The starting design is a nanobody (VHH) of 126 residues, directed against a co-chaperone DjlA N-terminal domain-containing protein from Bacteroidales. All structures here are models, and every effect on binding is a prediction drawn from them, with nothing measured.

Target sequence: MNVILSKQEKYAIVSVLIKIMEADGIIDPHEVEFLDGVLVDLNISEQEMEIIQEYDLGQDIAIIKQLSNEKMNAAKELFIKMAKCDGYADPRELQIISSLA

Starting design: QVQLVESGGGSVQAGGSLRLSCAASGNTSSLKAYGWFRQAPGKEREGVAALITRLRYTYYADSVKGRFTVSLDNAKNTVYLQMNSLKPEDTALYYCAAAGEHIYLDGDNEDEYAYWGQGTQVTVSA

The two are predicted to dock like this:
Amino acid sequence: MNVILSKQEKYAIVSVLIKIMEADGIIDPHEVEFLDGVLVDLNISEQEMEIIQEYDLGQDIAIIKQLSNEKMNAAKELFIKMAKCDGYADPRELQIISSLA
Amino acid sequence: QVQLVESGGGSVQAGGSLRLSCAASGNTSSLKAYGWFRQAPGKEREGVAALITRLRYTYYADSVKGRFTVSLDNAKNTVYLQMNSLKPEDTALYYCAAAGEHIYLDGDNEDEYAYWGQGTQVTVSA
């Protein structure tokens, strides 16, 4: 992630990644490893993770749709990478990603 | 190899609280997640709560959300289930489970957890 994000922007992006990760009710080890790397890169604490899990998708969409083009492209790259961690994208993951376009 | 031992079950009246413990021993560094499951007489086993240790990610079944809290004490390799505002329908045998690879959020895939405890009984009287 090569852009500077606000706290709200970081939280919304991580919240979407979590929703993609849990979309089919099975969490793959590669998804866990990918998300952990994002949390490190964004400097998200364990306490902040508790806050992020309270975000709903409507809140996430509202924040993400206001991102600049540069920030939006970076976020979409992360969402697509999460969805492809197990070698294919579930329709529910793709629906989440398309709702942000 | 990992062994899981549950404790803390018992009888309480509706509205009461209990804290279940699940002590993990053996090669616990390989574990990625813990789950709590329960089975009432004549019913299928269902998932109650789960925790992914690296992410501090927690999951709760809708029936317990807001009343139950899962937590982990890394120093003791012990996972807890704090159960508040207990109801008679919470009466069940409660199991601790642990996984080193795939993590299943619903109870229908319970066979995919690698390690299971023996269970601890929780009885909630009206």

Residues are numbered sequentially along each chain, without an antibody numbering scheme. The binder sits on the target through two loops. CDR2 lies against a helical surface where hydrophobic residues (Ile18, Met21, Val32, Leu35) are flanked by acidic ones (Glu22, Asp36, Glu46). CDR3 runs along the target loop from Gly25 to Asp28 and forms backbone hydrogen bonds with it.

Round 1 tests I52F. The binder's Ile52, in CDR2, rests against target Ile27 and Val32. The mutation is predicted to destabilize the complex with the target. The variant has no reliable placement, so its contacts cannot be described. A rigid phenyl ring may be too large for the space beside these two aliphatic side chains.

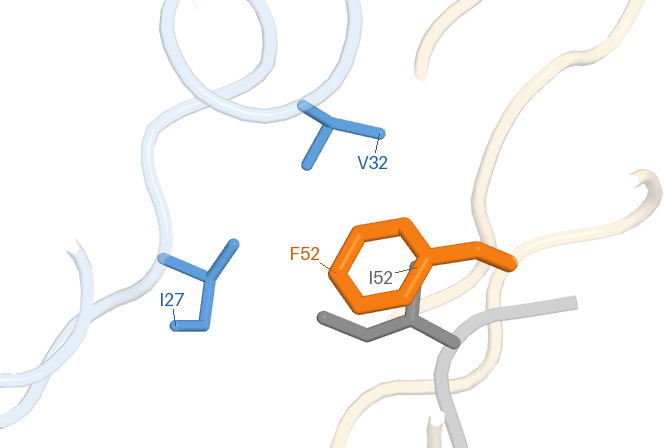
I52F beside target Ile27 and Val32, with the old side chain in gray, the new one in orange and target residues in blue. The close-ups each come from a single predicted structure, whose polar contacts are dashed; only those that persist from model to model count as bonds in the text.

Round 2 tests R54N + Y57R. Binder Arg54 forms a salt bridge with target Asp36. Binder Tyr57 lies among target Ile18, Met21, Glu22, Ile27 and Gln53, and hydrogen-bonds to Glu22. Applied to the current lead, the pair is expected to disfavor binding. No dependable model of the complex emerges. Asparagine gives up a charge pair and arginine puts a charge into a largely hydrophobic site, so either could be responsible.

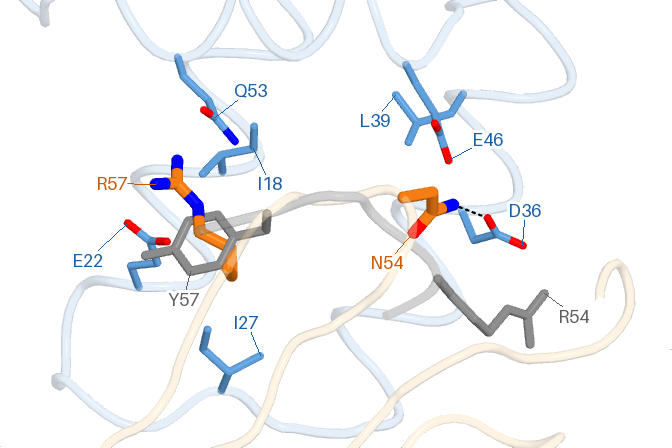
R54N + Y57R, with target residues including Ile18, Glu22, Ile27 and Asp36.

Round 3 tests R56L + I103N. Binder Arg56 forms a salt bridge with target Glu46, and binder Ile103 shares a backbone hydrogen bond with target Ile27. Introducing these mutations lowers the predicted affinity. The binding mode becomes uncertain. Leucine cannot pair with a carboxylate, and asparagine may alter the shape of CDR3, but the two effects are not separable.

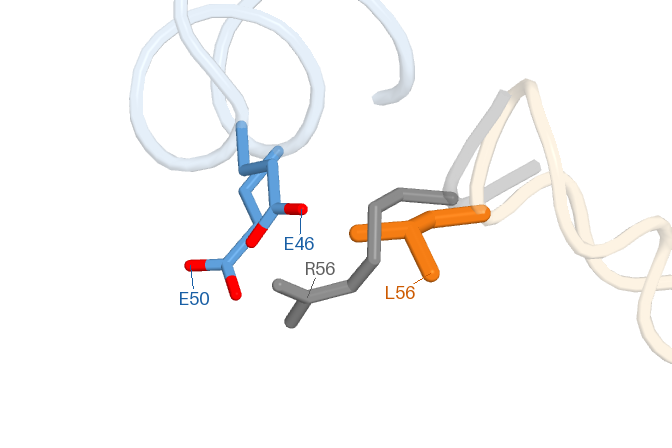
R56L with target Glu46 and Glu50.

Round 4 tests Y57R + Y104I. Binder Tyr57 occupies the site around target Met21 and Glu22, while binder Tyr104 leans on target Ile26. The computed outcome is a less stable complex. The variant cannot be positioned with confidence. It lacks an aromatic ring in each binding loop, and either loss could weaken the fit.

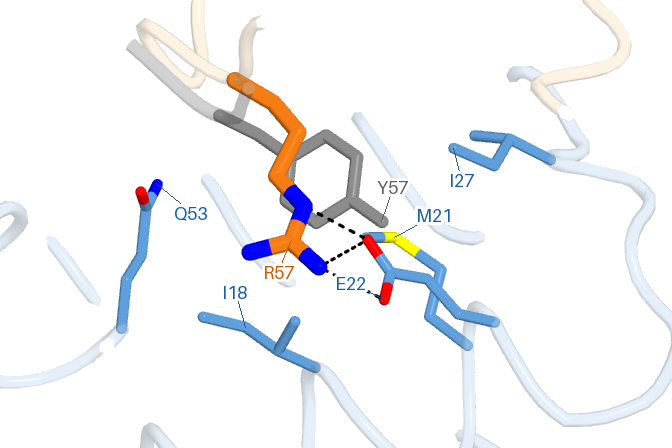
Y57R with target Ile18, Met21, Glu22, Ile27 and Gln53.

Round 5 tests L55F + Y104L. Binder Leu55 contacts target Met21, Val32, Leu35 and Asp36, and binder Tyr104 contacts target Ile26. In the current lead, this combination is predicted to disfavor binding. Its orientation on the target is unresolved. Both positions remain hydrophobic, which suggests that shape or the tyrosine hydroxyl also matters.

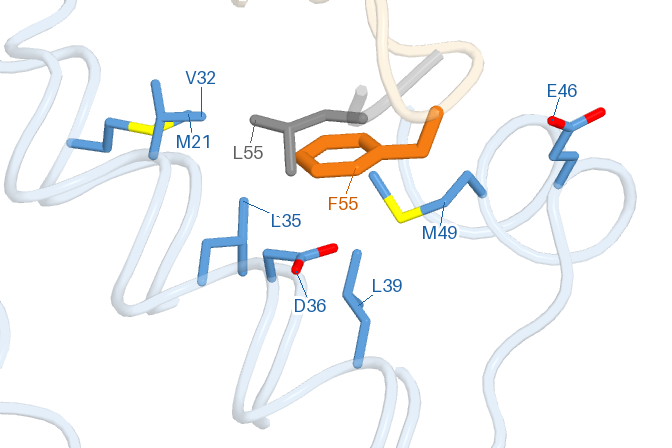
L55F among target residues including Met21, Val32, Leu35 and Asp36.

Round 6 tests I103M. The binder's Ile103 engages target Ile27 through a backbone hydrogen bond. The mutation reduces the modeled affinity for the target. No trustworthy bound arrangement is found. Methionine has the same backbone groups, so the contact alone does not explain this. One possibility is that a β-branched side chain, which both methionine and asparagine lack, helps keep this part of CDR3 extended.

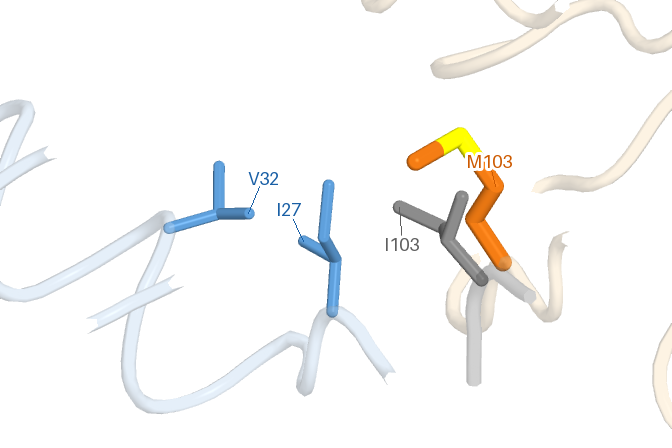
I103M with target Ile27 and Val32.

Round 7 tests Y57R alone. The ring of binder Tyr57 covers target Ile18, Met21 and Ile27, and the residue hydrogen-bonds to target Glu22. The predicted outcome is destabilization of the complex. The placement is again unreliable. Arginine could in principle pair with Glu22, but it probably cannot replace the ring against the nonpolar residues. Since Y57R is unfavorable by itself, rounds 2 and 4 say little about the mutations that accompany it.

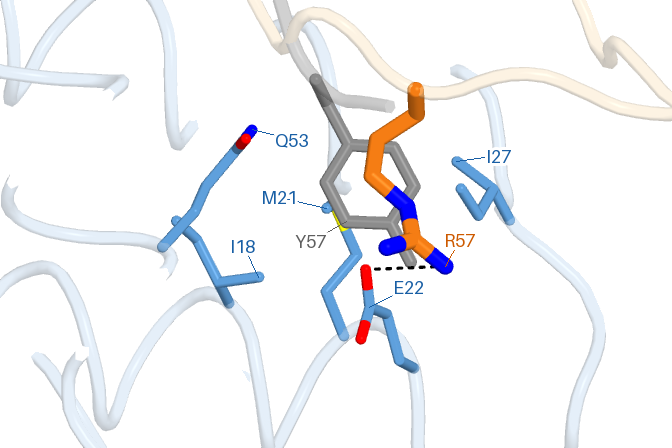
Y57R at the site formed by target Ile18, Met21, Glu22, Ile27 and Gln53.

Round 8 tests Y57S + H102F. Binder Tyr57 spans the same site, and binder His102 sits against target Pro29. Applied to the current lead, these changes are computed to disfavor binding. The model does not settle on a binding mode. Serine keeps a hydroxyl but lacks the reach and surface of tyrosine, which fits a need for the ring. The contribution of H102F is unknown.

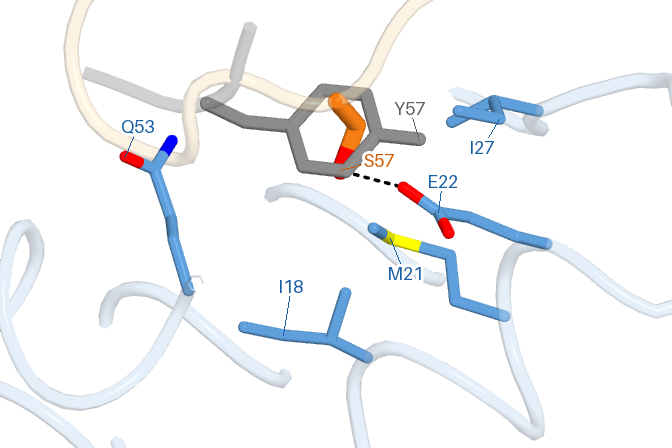
Y57S with target Ile18, Met21, Glu22, Ile27 and Gln53.

Round 9 tests L105D. Binder Leu105 contacts target Glu22, Gly25 and Ile27, with a backbone hydrogen bond to Gly25. Introducing aspartate lowers the expected affinity. The variant has no well-defined position on the target. The likely costs are the loss of hydrophobic contact with Ile27 and repulsion from Glu22.

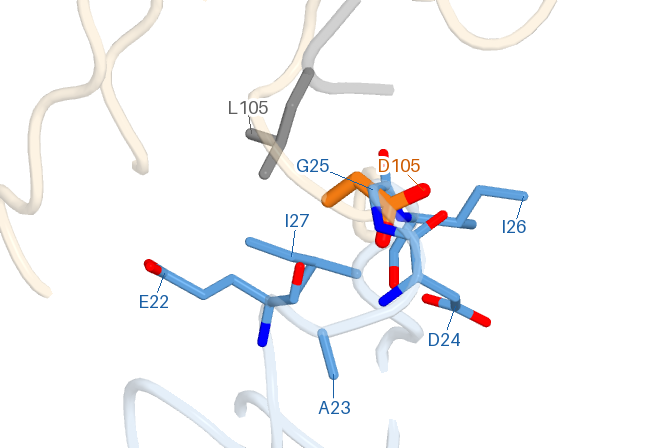
L105D, with the variant overlaid on the earlier design's pose, near target Glu22, Gly25 and Ile27.

Round 10 tests I103V + D106G. Binder Ile103 has its backbone hydrogen bond to target Ile27, and binder Asp106 only grazes target Gly25. The pair is predicted to stabilize the complex, and the variant becomes the current lead.

The binder shifts on the target. Its Val103 lies lightly against target Ile27 and Pro29, and its Gly106 brushes target Gly25 and Ile26. Binder Tyr104 now contacts and hydrogen-bonds to target Asp28, and binder Thr58 gains a hydrogen bond to target Gln53. In exchange, binder Ile52 leaves target Ile27, and binder Leu55 leaves target Met21 and Val32. Valine retains β-branching, while glycine adds flexibility and removes a negative charge near an acidic surface. Either might allow CDR3 to reseat.

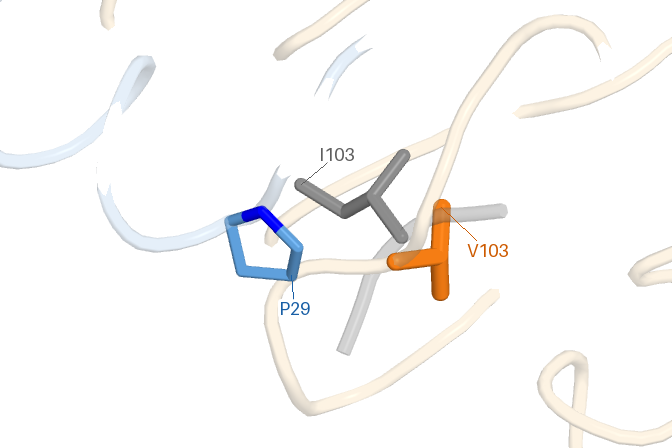
I103V near target Pro29, with the old binder overlaid on the new pose.

Round 11 tests T58S. Binder Thr58 hydrogen-bonds to target Gln53 through both its backbone and its side chain. Applied to the current lead, the mutation favors binding in the prediction and is carried forward. Binder Ser58 makes only marginal contact with target Gln53. Because hydrogen bonds are lost, the contacts do not account for the gain.

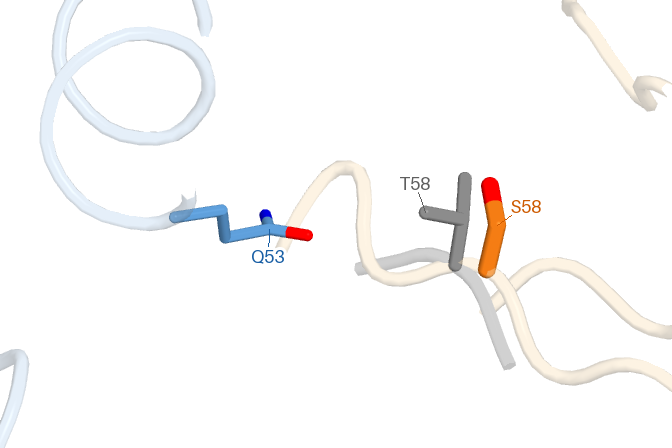
T58S beside target Gln53.

Round 12 tests R54Y. Binder Arg54 lies against target Asp36 and forms a salt bridge with it. Introducing tyrosine lowers the computed affinity. The new ring scarcely reaches Asp36. Binder Tyr59 gains contact with target Ile27, but binder Arg56 loses a backbone hydrogen bond to target Gln53, and binder His102 parts from target Val32. The missing charge pair is the most likely cause, in keeping with the earlier variant carrying R54N.

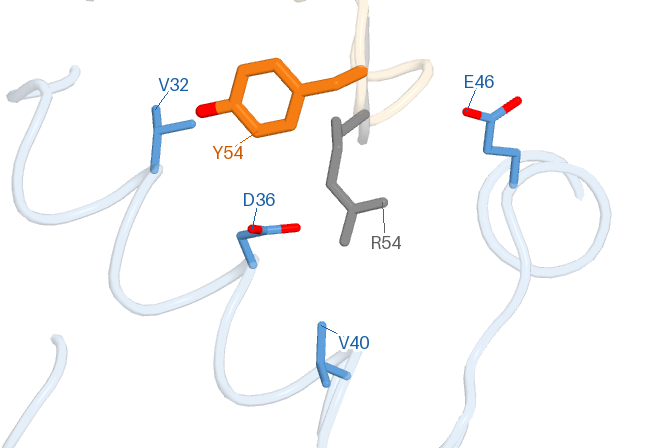
R54Y with target Val32, Asp36, Val40 and Glu46.

Round 13 tests R54V + L55I. Binder Arg54 pairs with target Asp36, and binder Leu55 now contacts target Leu35, Asp36 and Leu39. The modeled outcome is a destabilized complex. Binder Val54 only skims target Val32 and Asp36, whereas binder Ile55 keeps the leucine's contacts and adds target Met21 and Val32. Binder Ile52 and Tyr104 regain target Ile27 and Ile26, respectively, but the Tyr104 hydrogen bond to target Asp28 and the contact of binder His102 with target Val32 disappear. The extra hydrophobic contact apparently does not make up for the lost polar interactions.

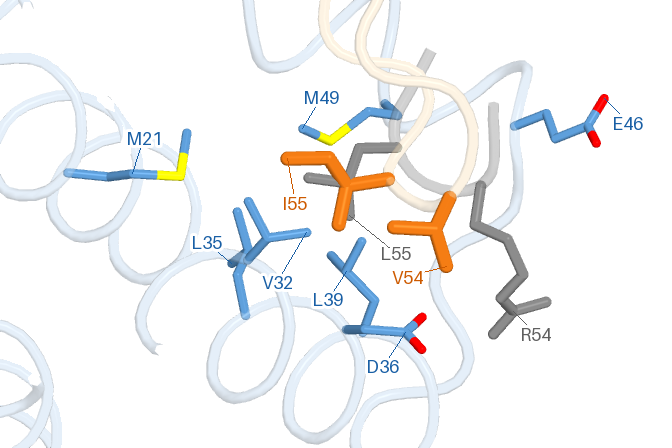
R54V + L55I, with target residues including Met21, Val32, Leu35, Asp36 and Leu39.

Round 14 tests Y104G. Binder Tyr104 rests on target Asp28 and Pro29 and hydrogen-bonds to Asp28. In the current lead, the mutation is predicted to disfavor binding strongly. No credible bound model remains. Glycine removes the whole side chain and may also loosen the neighboring backbone. This single change points to Tyr104 as an anchor for CDR3.

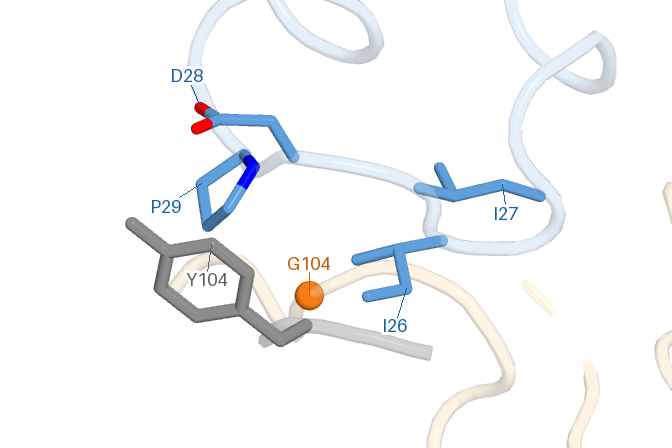
Y104G, with the variant overlaid on the earlier design's pose, beside target Ile26, Ile27, Asp28 and Pro29.

Round 15 tests Y104K + L105P. Binder Tyr104 engages target Asp28 and Pro29. Binder Leu105, in the present pose, contacts target Ile27 and shares a backbone hydrogen bond with it. Introducing the pair sharply lowers the predicted affinity. The variant cannot be placed reliably. Lysine offers a charge for Asp28 but no ring for Pro29, and proline has no backbone NH to donate. Either defect could be enough.

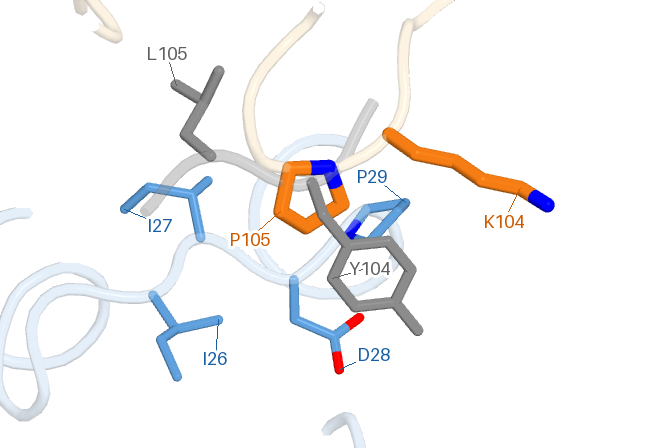
Y104K + L105P along target Ile26, Ile27, Asp28 and Pro29.

Round 16 tests A33V + H102Y. Binder Ala33, in CDR1, has no persistent contact with the target, and binder His102 touches target Pro29 and Val32. The pair is computed to stabilize the complex and enters the lead. Binder Tyr102 keeps both contacts, extends to target Glu33 and hydrogen-bonds to target Asp36. Binder Arg56 also gains contact with target Glu50, while binder Val33 stays off the interface. The longer reach of tyrosine is a plausible explanation, although an indirect effect of Val33 cannot be excluded.

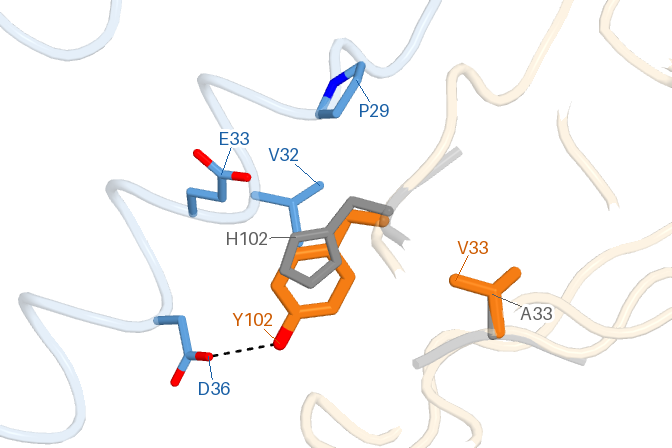
A33V + H102Y, with target Pro29, Val32, Glu33 and Asp36.

Round 17 tests T53I + G100D. Binder Thr53 brushes target Glu46, and binder Gly100 makes no lasting contact. Applied to the current lead, the pair is expected to favor binding, and both mutations are kept. Neither new side chain adds a contact. Instead, binder Arg54 lies less closely against target Asp36 while keeping the salt bridge, meets target Leu39 and hydrogen-bonds to the backbone of target Ile44. Binder Leu55 regains target Met21. The benefit may come from a change in loop conformation, and it cannot be assigned to either mutation.

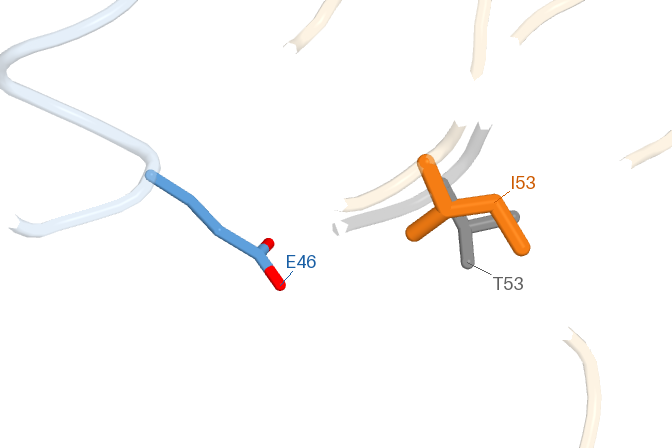
T53I near target Glu46.

Round 18 tests E110Q. Binder Glu110, in CDR3, has no regular contact with the target. Introducing glutamine leaves the predicted affinity about the same, and the lead retains glutamate. Gln110 also stays clear of the target. The position is probably too distant for its charge to matter much, even with an acidic partner.

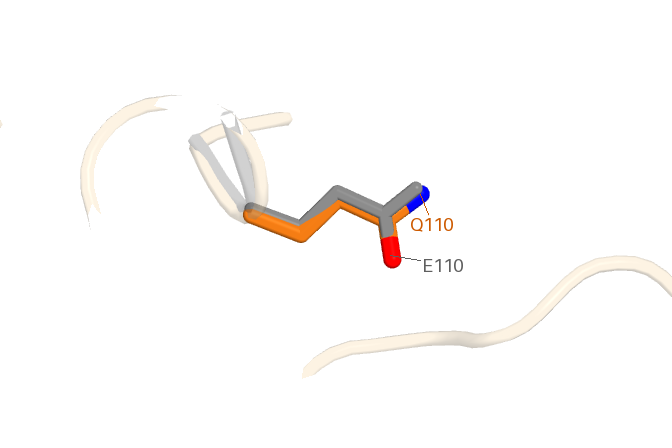
E110Q, with no target residue close enough to be drawn.

Round 19 tests L55I + L105I. Binder Leu55 now contacts target Met21, Leu35 and Met49, with a backbone hydrogen bond to target Gln53. Binder Leu105 has side-chain and backbone contacts with target Ile27. The predicted outcome is a less stable complex.

Binder Ile105 preserves the interactions with Ile27, but binder Ile55 trades the leucine's partners for target Asp36 and Leu39. Binder Arg54 moves back against target Asp36 and loses target Leu39 and Ile44, and binder Arg56 loses target Met49. New contacts of binder Tyr57 with target Met49 and binder Ser58 with target Gln53 do not appear to compensate. The rearrangement centers on CDR2, which suggests that branching at position 55 is the problem, though neither mutation is tested alone.

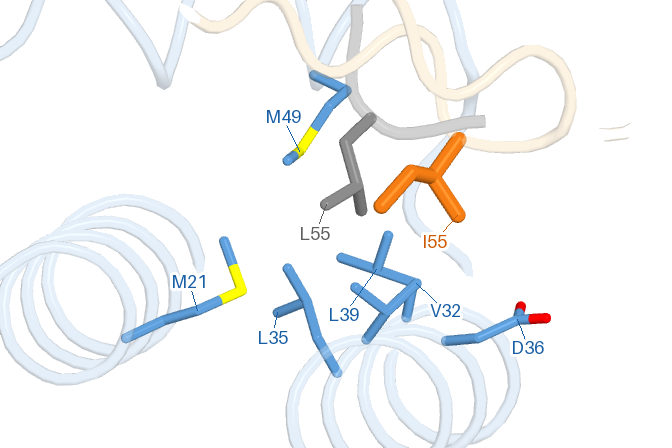
L55I among target Met21, Val32, Leu35, Asp36, Leu39 and Met49.

The best design overall is the lead from round 17, which carries A33V + T53I + T58S + G100D + H102Y + I103V + D106G. It is predicted to bind far better than the starting design, and its interface is modeled with confidence.

Final design: QVQLVESGGGSVQAGGSLRLSCAASGNTSSLKVYGWFRQAPGKEREGVAALIIRLRYSYYADSVKGRFTVSLDNAKNTVYLQMNSLKPEDTALYYCAAADEYVYLGGDNEDEYAYWGQGTQVTVSA

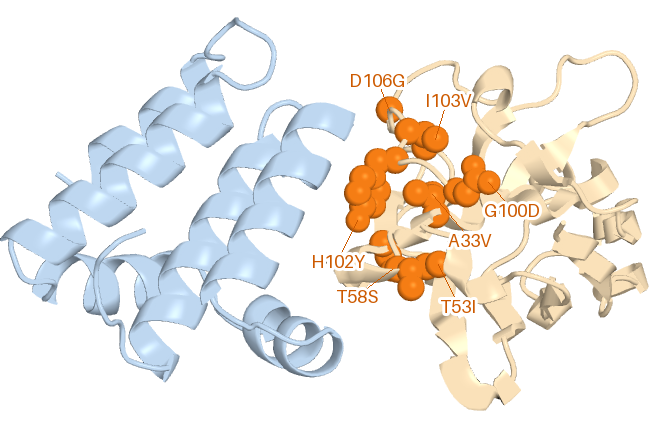
The whole final complex, with the target in pale blue, the binder in pale orange and side chains that differ from the start as orange spheres.

The predictions favor a binder that covers this target's hydrophobic patches and offers positive charges or hydrogen-bond donors to the acidic residues around them. In CDR2, they favor tyrosine at position 57, against target Ile18, Met21 and Ile27 and bonded to Glu22. Arginine suits position 54, paired with target Asp36, and position 56, paired with target Glu46 and Glu50. Isoleucine at 52 meets target Val32, leucine at 55 fits among target Met21, Leu35 and Met49, and Tyr59 hydrogen-bonds to the backbone of target Gly25. The evidence for positions 55 and 56 comes only from paired mutations, and position 59 is untested.

In CDR3, the models favor tyrosine at 102, reaching across target Pro29 and Val32 to Asp36, and tyrosine at 104, on target Asp28 and Pro29. Leucine at 105 supplies both hydrophobic and backbone contact with target Ile27. Valine at 103 with glycine at 106, and serine at 58, are also preferred despite little direct contact.

The predictions argue against phenylalanine at 52, methionine at 103 and aspartate or, less certainly, proline at 105. They also argue against removing the ring at 57 or 104 or the charge at 54. Added hydrophobic contact is not expected to help when it costs the salt bridges and hydrogen bonds that hold the two loops on the target.